Scientist: The target is the bacterial RNA-binding protein YhbY: MTETKAVKEKIAGPVLNSKQKKFLKGLGHSLSPVVAVGKDGLGEKIVKVTELELSRHELIKIKIGKSSPVSKQETAELLSTESESSLVQIIGNTILLFKKNPKLDKEKQIKLP

The starting nanobody is: EVQLVESGGGVVQPGGSLRLSCAASGFTVSRATMYWYRQAAGIERELIASINMEGILGYVDSVKGRFTISRDNSENTMYLQMNSLRAEDTGLYYCTALFEEILPSGASRLALYWGQGTLVTVSS

Predicted complex (target, then binder):
Amino acid sequence: MTETKAVKEKIAGPVLNSKQKKFLKGLGHSLSPVVAVGKDGLGEKIVKVTELELSRHELIKIKIGKSSPVSKQETAELLSTESESSLVQIIGNTILLFKKNPKLDKEKQIKLP
Amino acid sequence: EVQLVESGGGVVQPGGSLRLSCAASGFTVSRATMYWYRQAAGIERELIASINMEGILGYVDSVKGRFTISRDNSENTMYLQMNSLRAEDTGLYYCTALFEEILPSGASRLALYWGQGTLVTVSS
């Protein structure tokens, strides 16, 4: 009759405390965006690119273009949830996301306070 | 248990209309941001419409002016009214909900839930 359970595919990364956010904001200030959300909005393609860049760098900046149909708040919530990353900051038209990758060389890993 | 049950899909001619429904249980739709995604054959799933907890609506350009998302809190149901349908609107339409869950540790984390989808076919 009704076996259509909702599927929880992803859950956002841990909520960072104030000290951790301040630390990561400092590291992220000089970063260039490596993901851009444009006129096509959000979807699997942007999520896959975001996951890949997080795996490479742990801390990444995302630019929301003026042509994006999705608000910055909505972009932050969806991308952090689908990429299972932690939201560090929303400022201007950029979003800073963090996700630990223990498979990176130790000198590339960011150590949170 | 969270459930999202889509209905209202079907076959329609170009220029026609359909109304999709997403009946929710296990959470309150007014406490979630809810989305419609669609997936055409050979294409990745794409977000097309959203409604947040404050009732603010969002649409991608390709559906703006033709599709209307809405929510009925008393029925715990989200809708998508689709007018002026085109062949390129053919695809599997998913209802999704994003809301905070309380983990056993007591911390809360955003979680995204997906329905099974309802098929829309626009053919001449």

How does it sit?

Colleague: Its CDR3 and neighbouring framework run along target residues A6 to P14, partly pairing backbone to backbone. Binder Y35, L98 and L112 rest against a target helix bearing E77, L78, T81 and E82. Numbering is sequential along each chain. All structures and outcomes here come from computation, not measurement.

Scientist: Call the best design so far the template. What do the CDR3 mutations L98→F/Y113→D do?

Colleague: They rank far worse, with no reliable placement on the target. In the template, L98 lies against target E77 and T81, and Y113 against target A6 and K8. Phenylalanine may crowd the helix, or aspartate may forfeit the ring's packing.

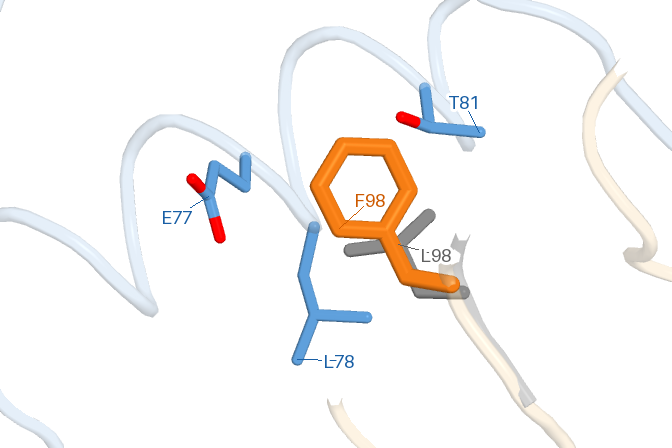
L98→F beside target E77, L78 and T81, with the old side chain gray, the new orange and target residues blue. The close-ups each come from a single predicted structure, whose polar contacts are dashed; the text goes by what most predictions agree on, which may be fewer bonds.

Scientist: And R109→D/L112→Y, also in CDR3?

Colleague: Binding is predicted to weaken greatly, and the pose is uncertain. R109 normally stretches over target I11, G13 and P14 and hydrogen-bonds to the A12 backbone, which short, acidic aspartate is unlikely to manage. Tyrosine may also be too large where L112 meets target L78 and E82.

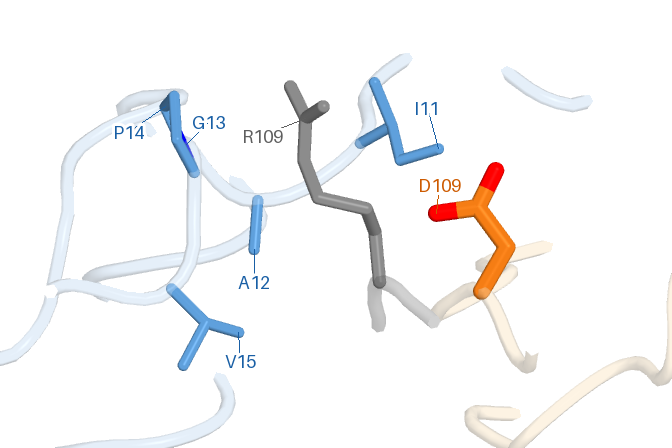
R109→D beside target I11 through V15.

Scientist: What about Y35→F/L98→G?

Colleague: Far worse in rank, with no dependable structure. Y35, in CDR1, touches target L78. Phenylalanine keeps its ring, whereas glycine removes all of L98's side chain, so lost packing is plausible, though neither mutation is isolated.

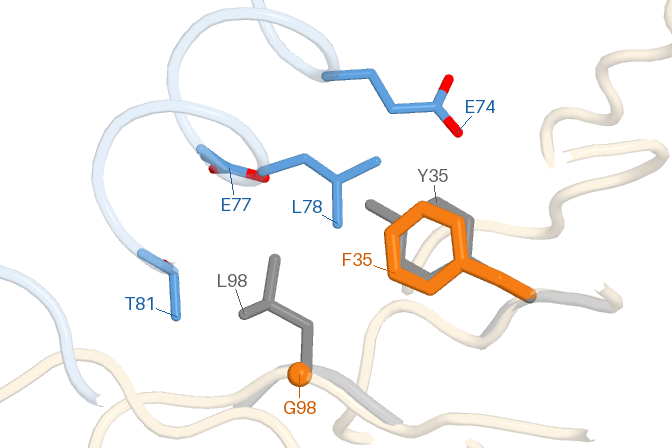
Y35→F/L98→G beside target E74, E77, L78 and T81.

Scientist: How does T33→H in CDR1 fare?

Colleague: It ranks far better and becomes the template. Threonine only grazes target E77; histidine hydrogen-bonds to it and rests against target E74. The longer polar side chain seems to suit this acidic surface. Binder Y35 also gains a hydrogen bond to target E74, and L98 reaches target L78.

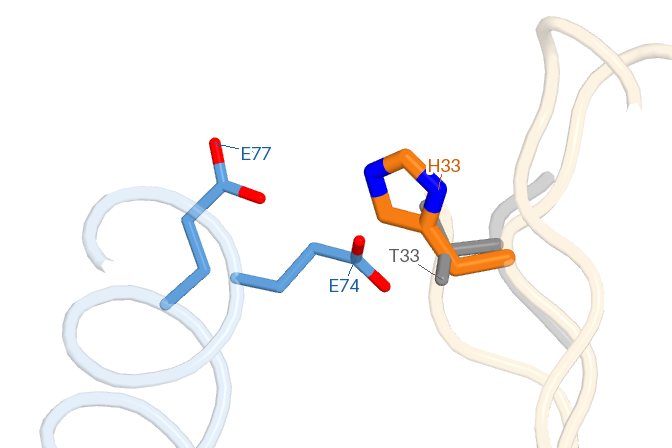
T33→H beside target E74 and E77.

Scientist: On that template, S50→E/Y113→R?

Colleague: This round ranks far worse and yields no trustworthy pose. S50, in CDR2, skims target P69 and V70, and glutamate there could be repelled by the acidic helix. Arginine at 113 would bring positive charge near target K8.

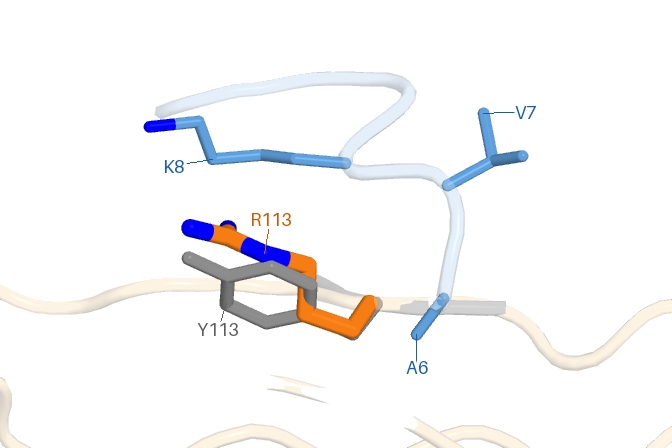
Y113→R beside target A6, V7 and K8.

Scientist: What comes of H33→N/Y59→F?

Colleague: The ranking is essentially unchanged, so the template stays. Asparagine loses histidine's hydrogen bond and only brushes target E74 and E77, while CDR2 position 59 hardly meets target P69 with either ring. Binder L47 gains contact with target L42, which may compensate. Histidine's bond appears dispensable here.

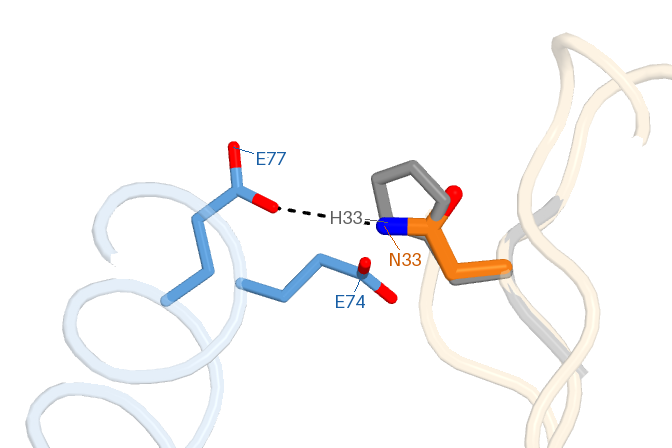
H33→N beside target E74 and E77.

Scientist: And S50→G/L103→M?

Colleague: The pair is predicted to strengthen binding, and both join the template. In CDR3, flexible methionine settles against hydrophobic target I11, which leucine scarcely reaches. G50 makes no lasting contact, but nearby binder L47 and N52 now meet target L42 and E74, respectively. Either mutation could be responsible.

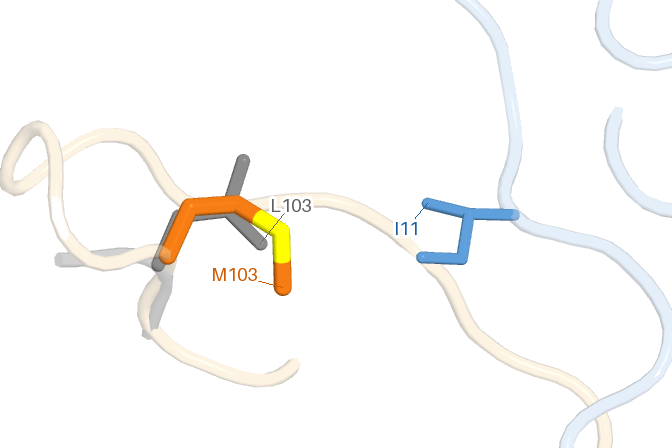
L103→M beside target I11.

Scientist: Where does R109→H/L112→F land?

Colleague: It ranks worse. Histidine retains target I11 but gives up G13, P14 and arginine's hydrogen bonds to the target backbone. Phenylalanine still meets target L78 and E82. The visible losses are at 109, although the larger ring at 112 may contribute.

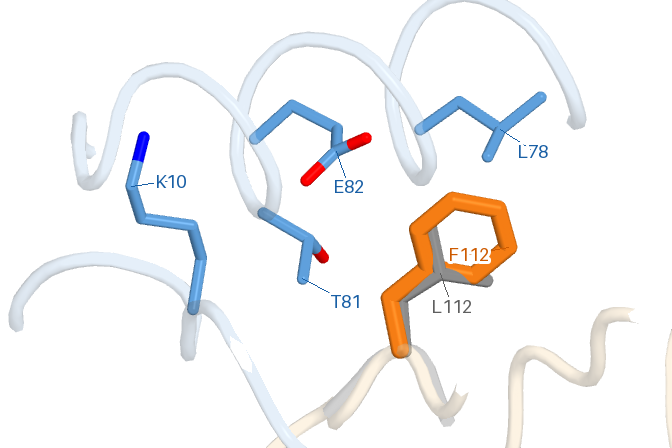
L112→F beside target K10, L78, T81 and E82.

Scientist: What happens with Y35→E/E101→D?

Colleague: Predicted binding weakens sharply, and no clear pose emerges. The template's Y35 covers target V70 and L78 and hydrogen-bonds to E74; glutamate would put acid beside acid. In CDR3, shortening E101 may strain its salt bridge to target K8.

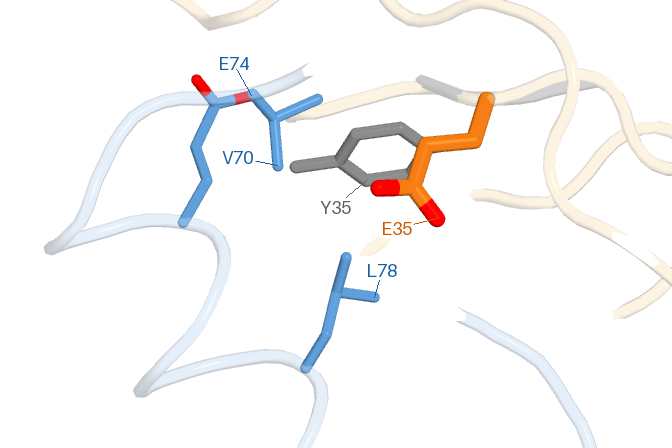
Y35→E beside target V70, E74 and L78.

Scientist: And R109→L alone?

Colleague: That ranks worse. Leucine keeps hydrophobic contact with target I11 and P14, but its side chain cannot hydrogen-bond to the backbone at A12 and G13. Binder R45 also loses its salt bridge to target E9. Arginine's reach and polar tip both seem useful.

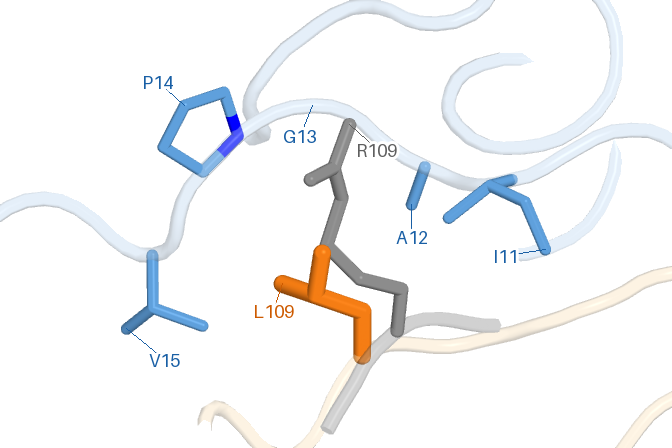
R109→L beside target I11 through V15.

Scientist: How about A111→P, in CDR3?

Colleague: It is predicted to weaken binding greatly. Proline touches target K8 just as alanine does, but binder R109 loses its bond to target A12 and sits near the like-charged target K8. Proline's constrained backbone probably shifts the loop.

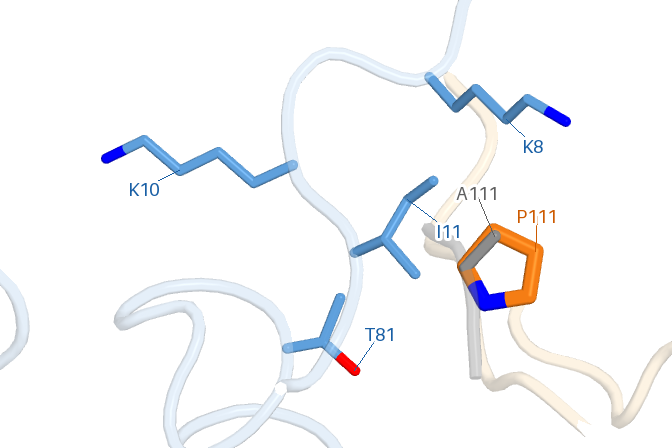
A111→P beside target K8, K10, I11 and T81.

Scientist: What does L98→I do?

Colleague: It ranks far worse. Isoleucine keeps target E77 and T81 but misses L78, and binder V2 loses its backbone pairing with target A6. Branching closer to the backbone may spoil the fit, though the contacts only partly explain so large a drop.

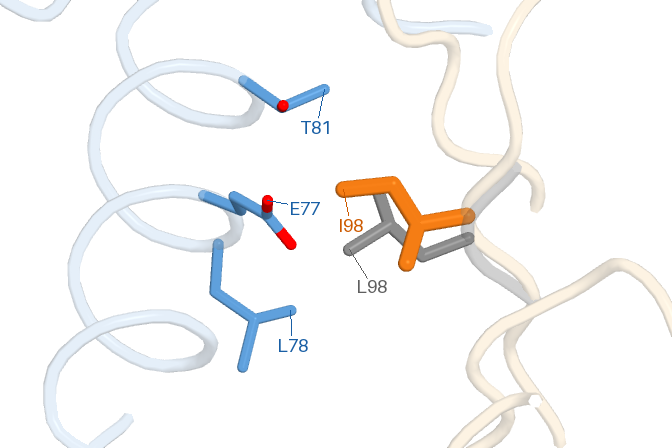
L98→I beside target E77, L78 and T81.

Scientist: And H33→A/L98→A?

Colleague: Much weaker binding is predicted, without a credible pose. Alanine can supply neither H33's hydrogen bond to target E77 nor L98's bulk, presumably leaving the helix poorly covered.

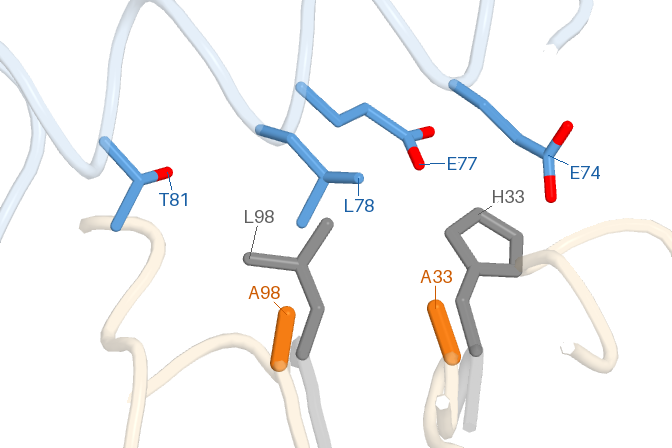
H33→A/L98→A beside target E74, E77, L78 and T81.

Scientist: How does the round with H33→R/Y35→V go?

Colleague: It ranks far worse, and the placement is unresolved. Arginine might complement the target's glutamates, but may not fit in histidine's space. Valine lacks tyrosine's reach toward target V70 and L78 and its hydroxyl for E74.

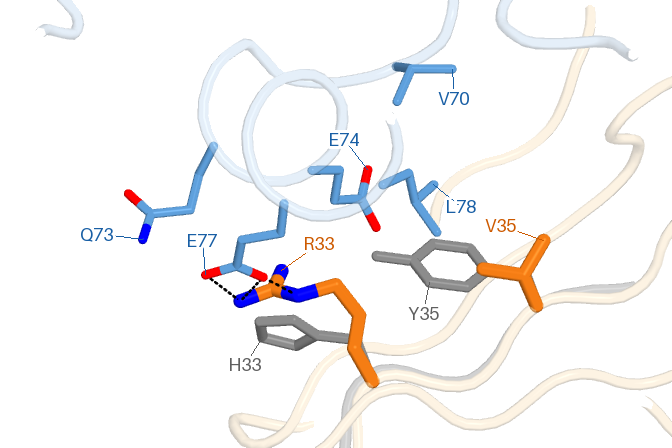
H33→R/Y35→V beside target V70, E74, E77 and L78.

Scientist: What of H33→F/L112→T?

Colleague: This pair also ranks far worse, with no reliable model of the complex. Phenylalanine cannot reproduce the hydrogen bond to target E77, and threonine offers less hydrophobic surface to target L78.

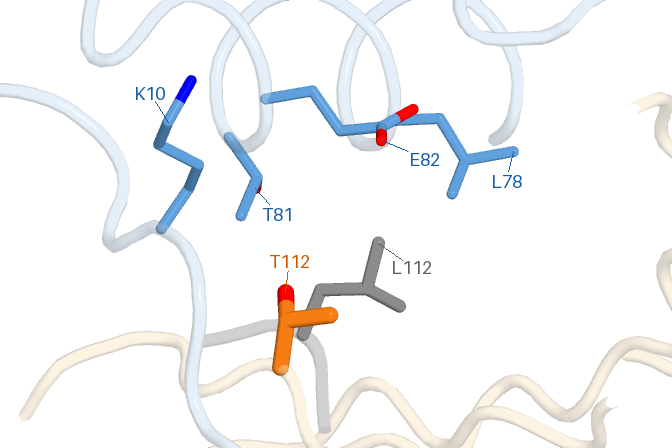
L112→T beside target K10, L78, T81 and E82.

Scientist: And M103→L/L112→T?

Colleague: These are predicted to weaken binding. Position 103 lets go of target I11. Threonine gains hydrogen bonds to target E82 and, through its backbone, K10, but leaves L78. The new polar contacts apparently do not repay the lost packing.

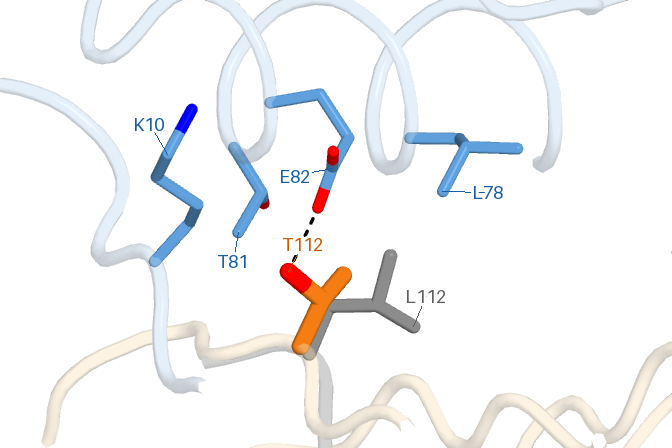
L112→T among target K10, L78, T81 and E82.

Scientist: Which design ranks best overall?

Colleague: The one carrying T33→H/S50→G/L103→M, which ranks far better than the start and has a confidently predicted interface: EVQLVESGGGVVQPGGSLRLSCAASGFTVSRAHMYWYRQAAGIERELIAGINMEGILGYVDSVKGRFTISRDNSENTMYLQMNSLRAEDTGLYYCTALFEEIMPSGASRLALYWGQGTLVTVSS

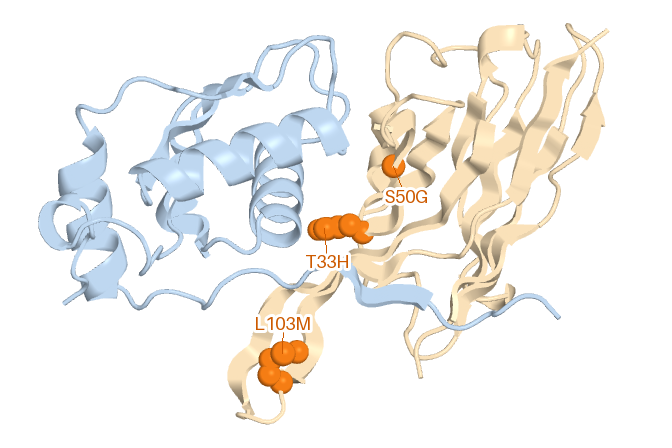
The whole final complex, target pale blue and binder pale orange, with side chains changed from the start as orange spheres.

Scientist: So what does this target want from a binder?

Colleague: Against the target helix, the predictions favor leucines at binder 98 and 112 and tyrosine at 35, all reaching target L78. Binder Y35 and H33 supply hydrogen bonds to the surrounding glutamates, though asparagine at 33 ranks similarly alongside Y59→F.

Along the target's strand and loop, they favor backbone pairing, arginine at binder 109 to bond with the target backbone, and alanine at 111. Methionine at 103, covering target I11, is favored together with glycine at 50.

They argue against isoleucine at 98, proline at 111 and leucine at 109. Less certainly, since the evidence comes from paired mutations, they discourage shrinking the side chains around target L78 or adding acids beside that helix.